# A minibinder for an Anaerococcus cold-shock domain

The site on the Anaerococcus cold-shock DNA-binding domain protein posed a mixed chemical problem: a binder had to cover exposed phenylalanines on a β-sheet while accommodating the charged side chains around them.

Target sequence: MKMEGKVKFFDNKKGFGFIESESGDYFFHYSEIISDKVYKTIENGARVEFDVKDFGRGDTAFNVKKRS

Starting 94-residue minibinder: MREFNVEVEVEEKESIDPNLIIFTADVLIDGKPYTLALFLDKNTDTITIYAIEGPPVLLKVEYNVPIGGKTLELAEEYAEKAIEEFLKVLEEEQ

Every structure and effect on binding here was computed from a model's assessment of the interface, not measured. Each design was made from the best one so far, called the parent, and compared with it. All edits were to the binder.

## The aromatic patch and its lysines

Design 1 combined p.Leu20Phe and p.Asp26Ser. Leu20 had rested against target Lys8, and Asp26 had formed a salt bridge with target Lys14. In short, the prediction was weaker binding. The binder could not be placed reliably; either the lost charge pair or the bulkier ring may have been responsible.

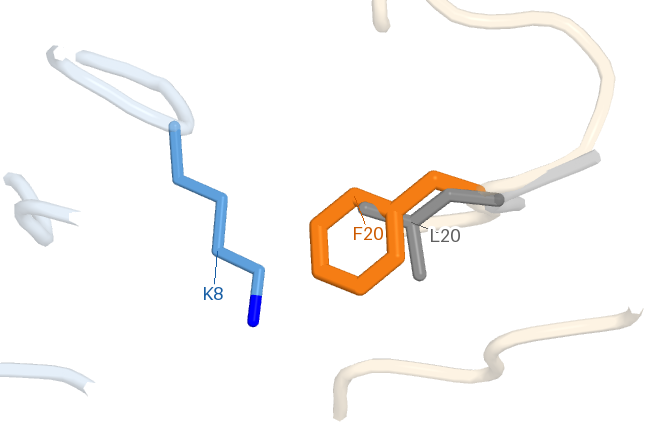
The p.Leu20Phe edit beside target Lys8, with the old side chain gray, the new one orange and the target's residues blue. These views use one predicted model apiece and draw its polar contacts as dashes; the discussion ignores those that don't recur across predictions.

Design 2 carried p.Phe39Asn and p.Glu93Asn. Phe39 had touched target Lys8, Phe9 and Phe18, while helical Glu93 had no regular partner. This binder was predicted to underperform the parent. No dependable pose emerged, plausibly because a small amide covers aromatic rings poorly.

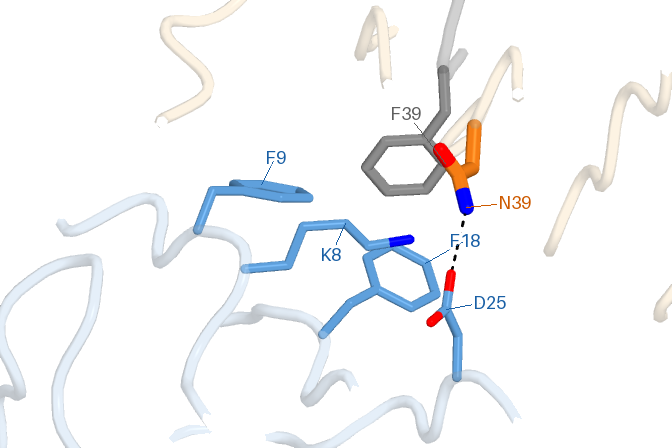
The p.Phe39Asn edit with target Lys8, Phe9, Phe18 and Asp25.

Design 3 introduced p.Thr35Asp and p.Asn43Ser. Thr35, on strand 3, had lain against target Lys14 and Phe16; loop residue Asn43 had no lasting contact. Affinity was estimated to be higher than the parent's, and both edits were carried forward. Asp35 kept both contacts and added a salt bridge to Lys14, which binder Thr24 now also touched. Ser43 stayed unengaged, making the charge pair the likelier, though unisolated, cause.

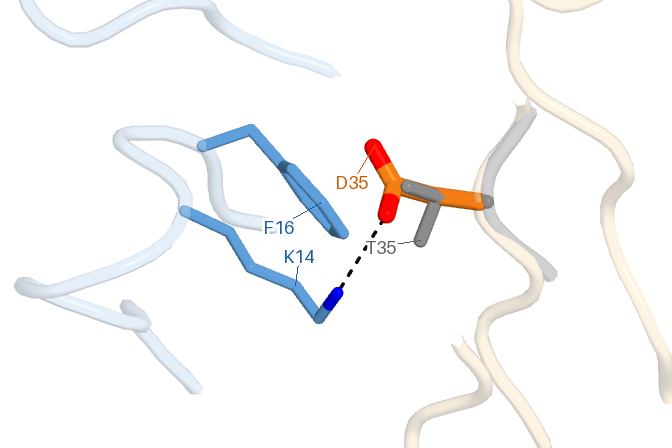
The p.Thr35Asp edit with target Lys14 and Phe16.

Design 4 made p.Leu20Ala, p.Ile22Val and p.Leu58Asp. On strand 2, Leu20 and Ile22 had met target Lys8 and Phe9 respectively; Leu58 had grazed target Arg57. In this variant, the modelled interaction was greatly weakened. Its geometry was uncertain, but shortening two neighboring side chains may have removed needed hydrophobic packing.

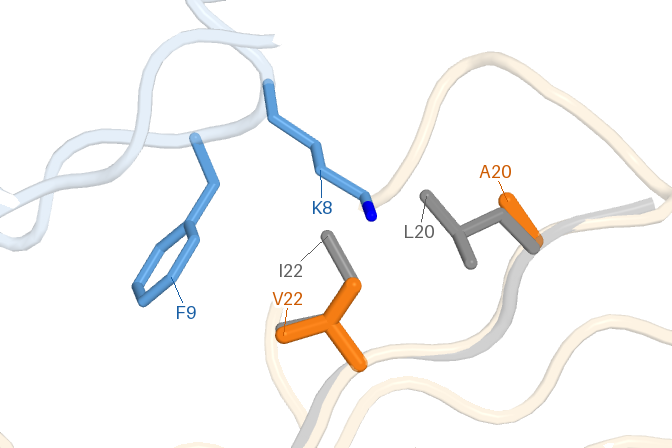
The p.Ile22Val and p.Leu20Ala edits, overlaid on the parent's pose, with target Lys8 and Phe9.

Design 5 brought together p.Lys13Arg, p.Asp26Glu and p.Phe39Val. Binder Lys13 and Asp26 had paired with target Asp11 and Lys14, and Phe39 had covered target Lys8, Phe9 and Phe18. The computed verdict was much worse binding, with no trustworthy pose. Both charges were conserved, so suspicion fell on the lost ring, although the longer charged side chains could also have fitted poorly.

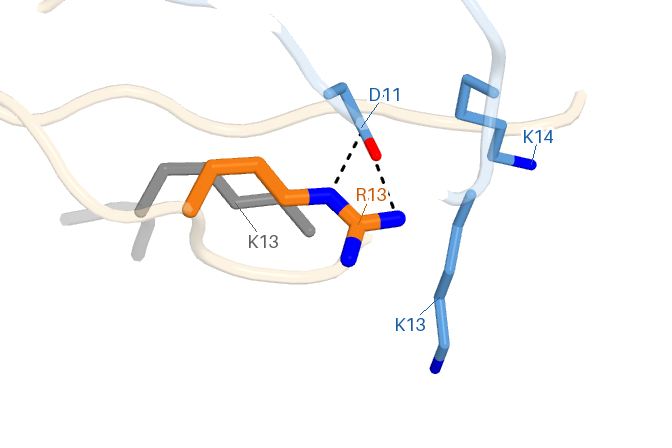
The p.Lys13Arg edit with the target's Asp11, Lys13 and Lys14.

## The binder's central strands

Design 6 paired p.Phe39Leu with p.Tyr50Leu. Both rings had contacted target Phe18, with Phe39 also reaching target Lys8 and Phe9. The binder was expected to fall far short of the parent. It found no convincing placement, suggesting that hydrophobicity alone could not replace at least one of these flat rings.

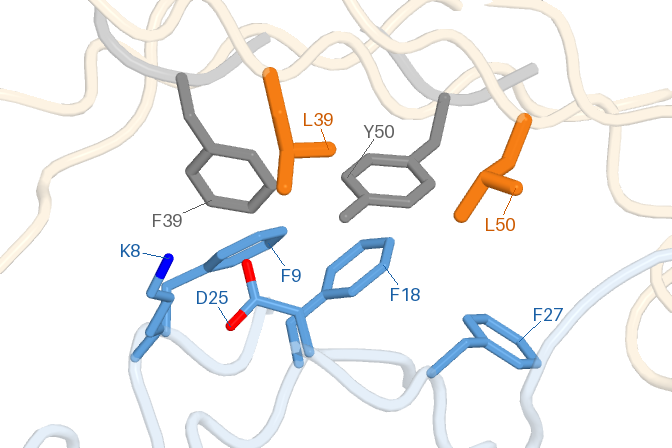
The p.Phe39Leu and p.Tyr50Leu edits with target Lys8, Phe9, Phe18, Asp25 and Phe27.

Design 7 tested p.Thr24Asp, p.Ala25Trp and p.Asp35Tyr. All three old residues had adjoined target Lys14, Ala25 only faintly; Thr24 had also met target Phe9, and Asp35 target Phe16. Estimated affinity was far below the parent's. New contacts could not be assigned, but losing the Asp35 salt bridge, putting a charge beside Phe9 and adding bulk were all possible costs.

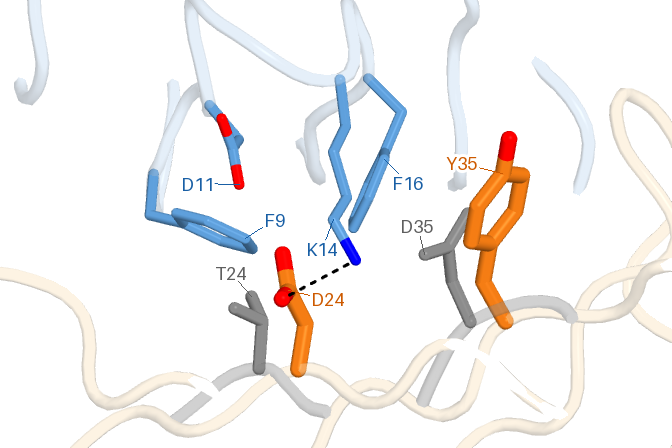
The p.Thr24Asp and p.Asp35Tyr edits with target Phe9, Asp11, Lys14 and Phe16.

Design 8 comprised p.Lys13Tyr, p.Glu14Ser and p.Tyr50Arg. Binder Lys13 had bridged to target Asp11, Glu14 had brushed target Asn44, and Tyr50 had leaned on target Phe18. The predicted interaction was sharply weakened, and the pose was unresolved. Removing a salt bridge and an aromatic contact together may explain this.

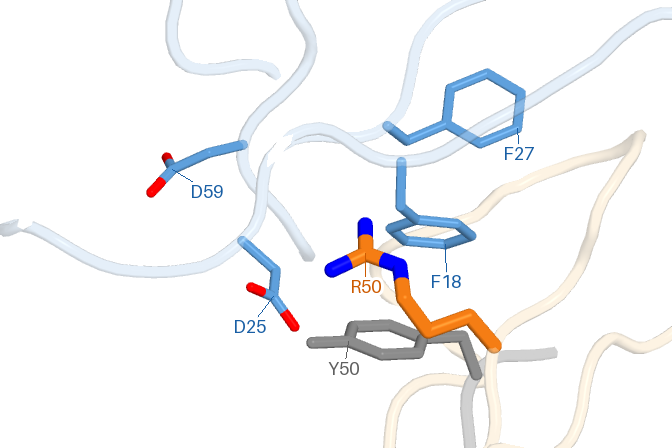
The p.Tyr50Arg edit, overlaid on the parent's pose, with target Phe18, Asp25, Phe27 and Asp59.

Design 9 applied p.Thr24Trp and p.Tyr50Glu. Thr24 had sat against target Phe9 and Lys14, and Tyr50 against target Phe18. In brief, far poorer binding was predicted. No reliable complex was obtained. Tryptophan may have been too large, and glutamate was probably a poor neighbor for target Phe18 and Asp25.

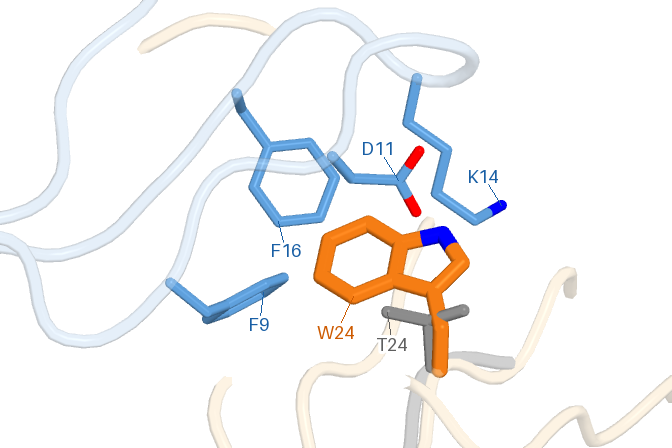
The p.Thr24Trp edit, overlaid on the parent's pose, with target Phe9, Asp11, Lys14 and Phe16.

Design 10 combined p.Ile16Ser, p.Ala25Tyr and p.Asp35Glu. Ile16 had touched target Asn44, Ala25 had skimmed target Lys14, and Asp35 had engaged target Lys14 and Phe16. This binder was modelled as weaker than the parent. Glu35 retained its contacts and salt bridge, and binder Lys13 gained packing against target Asp11, but Ser16 only grazed target Gly45 and Tyr25 had no stable partner. Losing the Asn44 contact may have contributed.

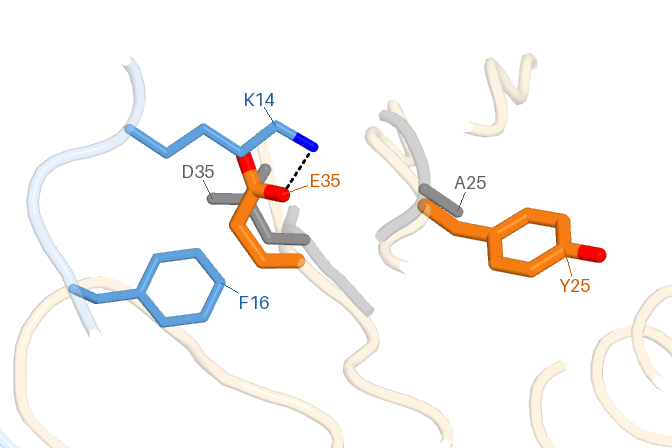
The p.Asp35Glu and p.Ala25Tyr edits with target Lys14 and Phe16.

## The edge near target His29 and outlying positions

Design 11 replaced three prolines through p.Pro55Lys, p.Pro56Phe and p.Pro66Glu. Only Pro55 had made consistent contact, with target His29. Affinity was estimated to be far higher, and this became the parent. Lys55 still met His29, Phe56 lightly touched target Phe27, and Glu66 remained off the interface. These contacts hardly explained so large a gain; a less constrained backbone was one possibility.

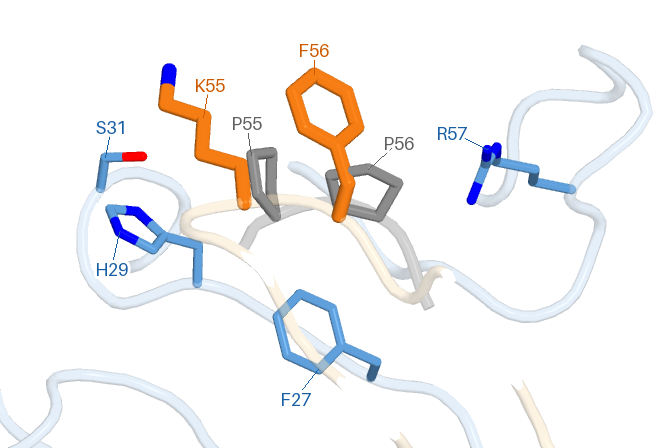
The p.Pro55Lys and p.Pro56Phe edits with target Phe27, His29, Ser31 and Arg57.

Design 12 made p.Lys55Pro, p.Val61Glu and p.Thr71Ile. Lys55 had lain against target His29; the others had no persistent contacts. The computed interaction was essentially preserved, and the parent stayed. The restored proline also touched His29, suggesting that the preceding gain owed more to position 56 or 66.

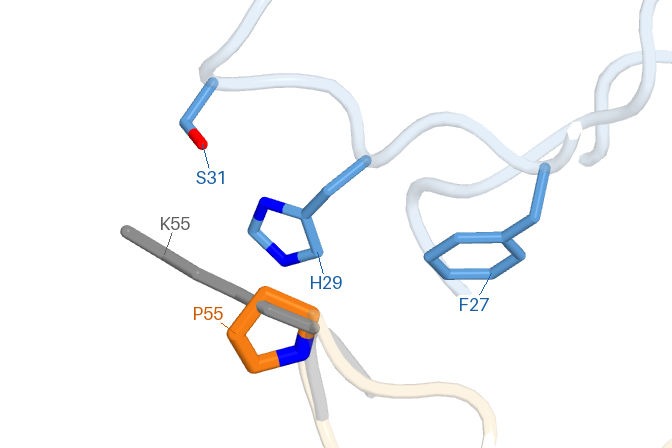
The p.Lys55Pro edit with target Phe27, His29 and Ser31.

Design 13 carried p.Glu3Lys in a loop and p.Thr71Val in the helix, where neither old residue had engaged the target. The prediction came down to little change, and neither edit was kept. Both replacements also lacked steady contacts, the probable reason.

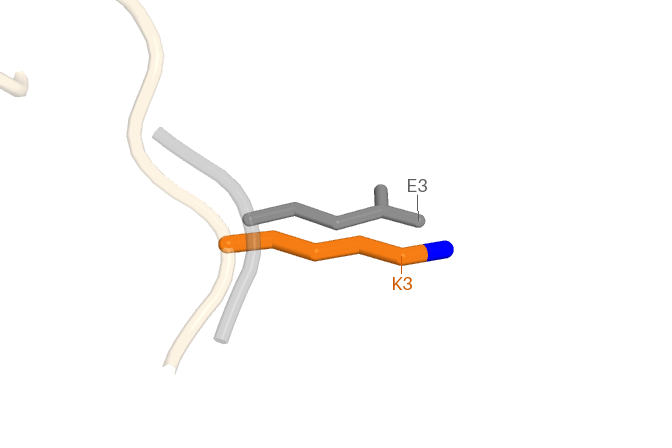
The p.Glu3Lys edit, with no target residue near enough to draw.

## The sheet face and its surroundings

Design 14 introduced p.Leu20His and p.Ile22Val, where the old residues had met target Lys8 and Phe9 respectively. The binder was predicted to trail the parent. Val22 still reached Phe9, whereas His20 scarcely met Lys8. Leucine may suit that lysine's hydrocarbon stem better than histidine, alanine or phenylalanine, though none was tested alone.

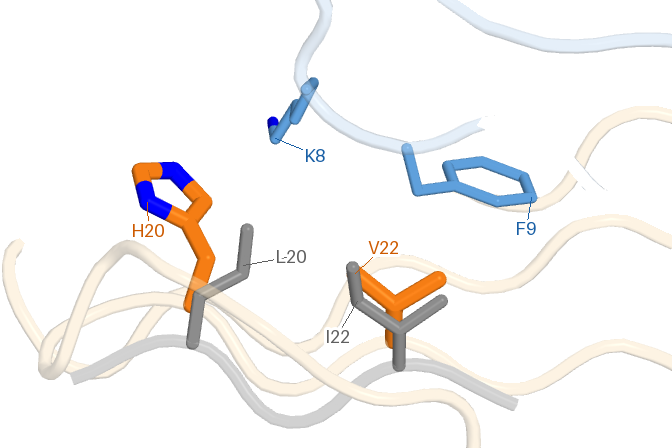
The p.Ile22Val and p.Leu20His edits with target Lys8 and Phe9.

Design 15 paired p.Gly68Asn with p.Thr71Val, at positions without sustained target contact. Estimated affinity was close to that of the parent, which was retained. Neither new residue acquired a partner, consistent with tolerant positions outside the interface.

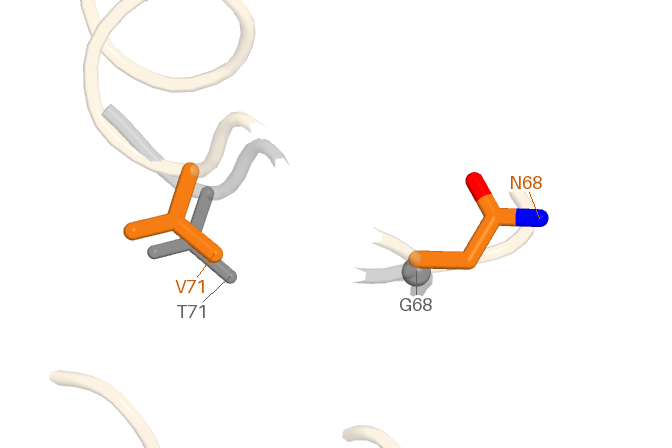
The p.Gly68Asn and p.Thr71Val edits, with no target residue within drawing range.

Design 16 tested p.Ala37Met and p.Leu58Asp. Ala37 had nestled against target Phe16 and Phe18, and Leu58 had just reached target Arg57. The modelled interaction was severely weakened, leaving no credible pose. Methionine may have crowded the rings, but Asp58, shared with design 4, could instead have disturbed its strand.

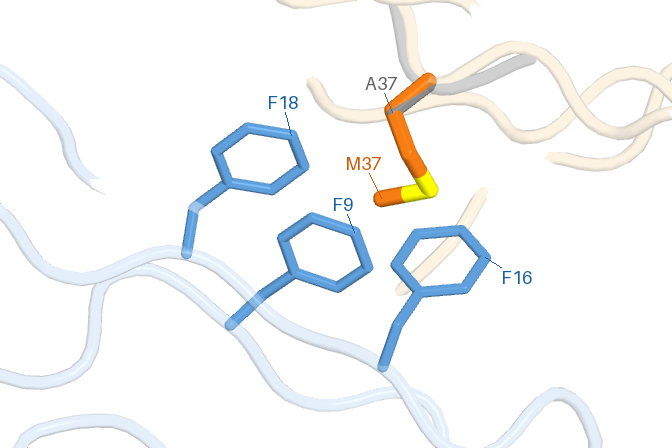
The p.Ala37Met edit, overlaid on the parent's pose, with target Phe9, Phe16 and Phe18.

Design 17 comprised p.Ala37Leu, p.Tyr50Thr and p.Lys55Glu. Ala37 had contacted target Phe16 and Phe18, Tyr50 target Phe18, and Lys55 target His29. Put briefly, much worse binding was expected. Those contacts survived and Leu37 also reached target Phe9, but binder Ile52 lost Phe18. Leucine may have propped the sheets apart, while threonine offered less surface than tyrosine; the charge reversal could also have mattered.

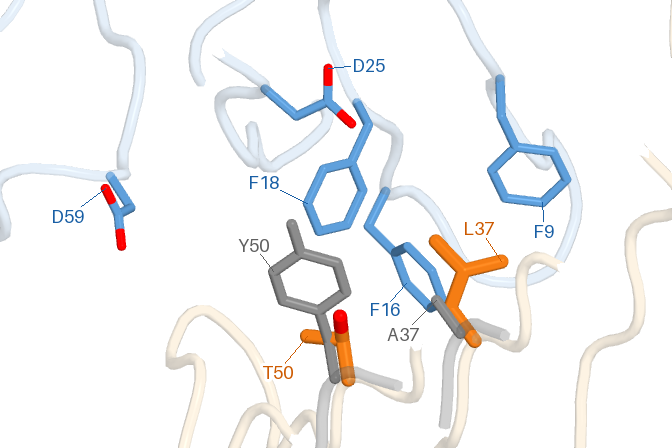
The p.Ala37Leu and p.Tyr50Thr edits with target Phe9, Phe16, Phe18, Asp25 and Asp59.

Design 18 made p.Leu58Arg and p.Val65Ala. Leu58 had brushed target Arg57, and Val65 had no regular partner. This binder was predicted to outbind the parent, and both edits were kept. Neither new side chain held a target contact, so the contacts left the gain unexplained.

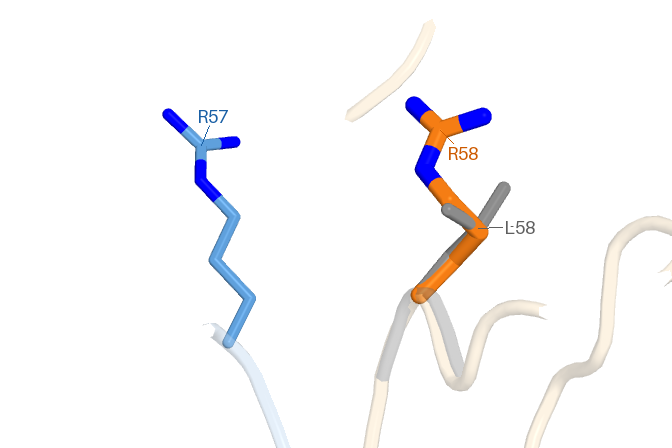
The p.Leu58Arg edit with target Arg57.

## The whole interface

Design 18 was the best overall, with a confidently modelled interface and far better predicted binding than the start. It carried p.Thr35Asp, p.Asn43Ser, p.Pro55Lys, p.Pro56Phe, p.Leu58Arg, p.Val65Ala and p.Pro66Glu.

Final sequence: MREFNVEVEVEEKESIDPNLIIFTADVLIDGKPYDLALFLDKSTDTITIYAIEGKFVRLKVEYNAEIGGKTLELAEEYAEKAIEEFLKVLEEEQ

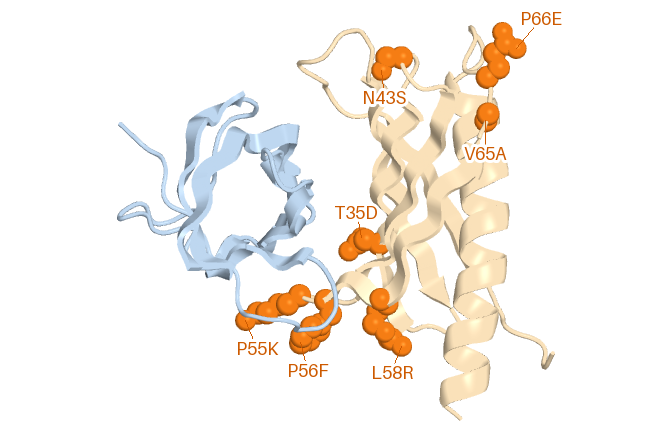
The final complex, with the target pale blue, the binder pale orange and side chains differing from the start as orange spheres.

The predictions favored a close-fitting hydrophobic face over target Phe9, Phe16, Phe18 and Phe27. On the binder, that meant aromatic rings at 39 and 50, small residues at 24 and 37, and aliphatic side chains at 22, 52 and 57, flanked by Ile16 and Leu20. Around this face they favored complementary charges: binder Lys13 opposite target Asp11, and acidic residues at 26 and 35 opposite target Lys14. Target His29 accepted either lysine or proline at 55, and the best designs lacked proline at 56 and 66.

Because edits came in groups, these preferences remained inferences. On that evidence, the things to avoid were removing either ring, adding bulk at 24 or 37, replacing Leu20, breaking the salt bridges and placing aspartate at 58.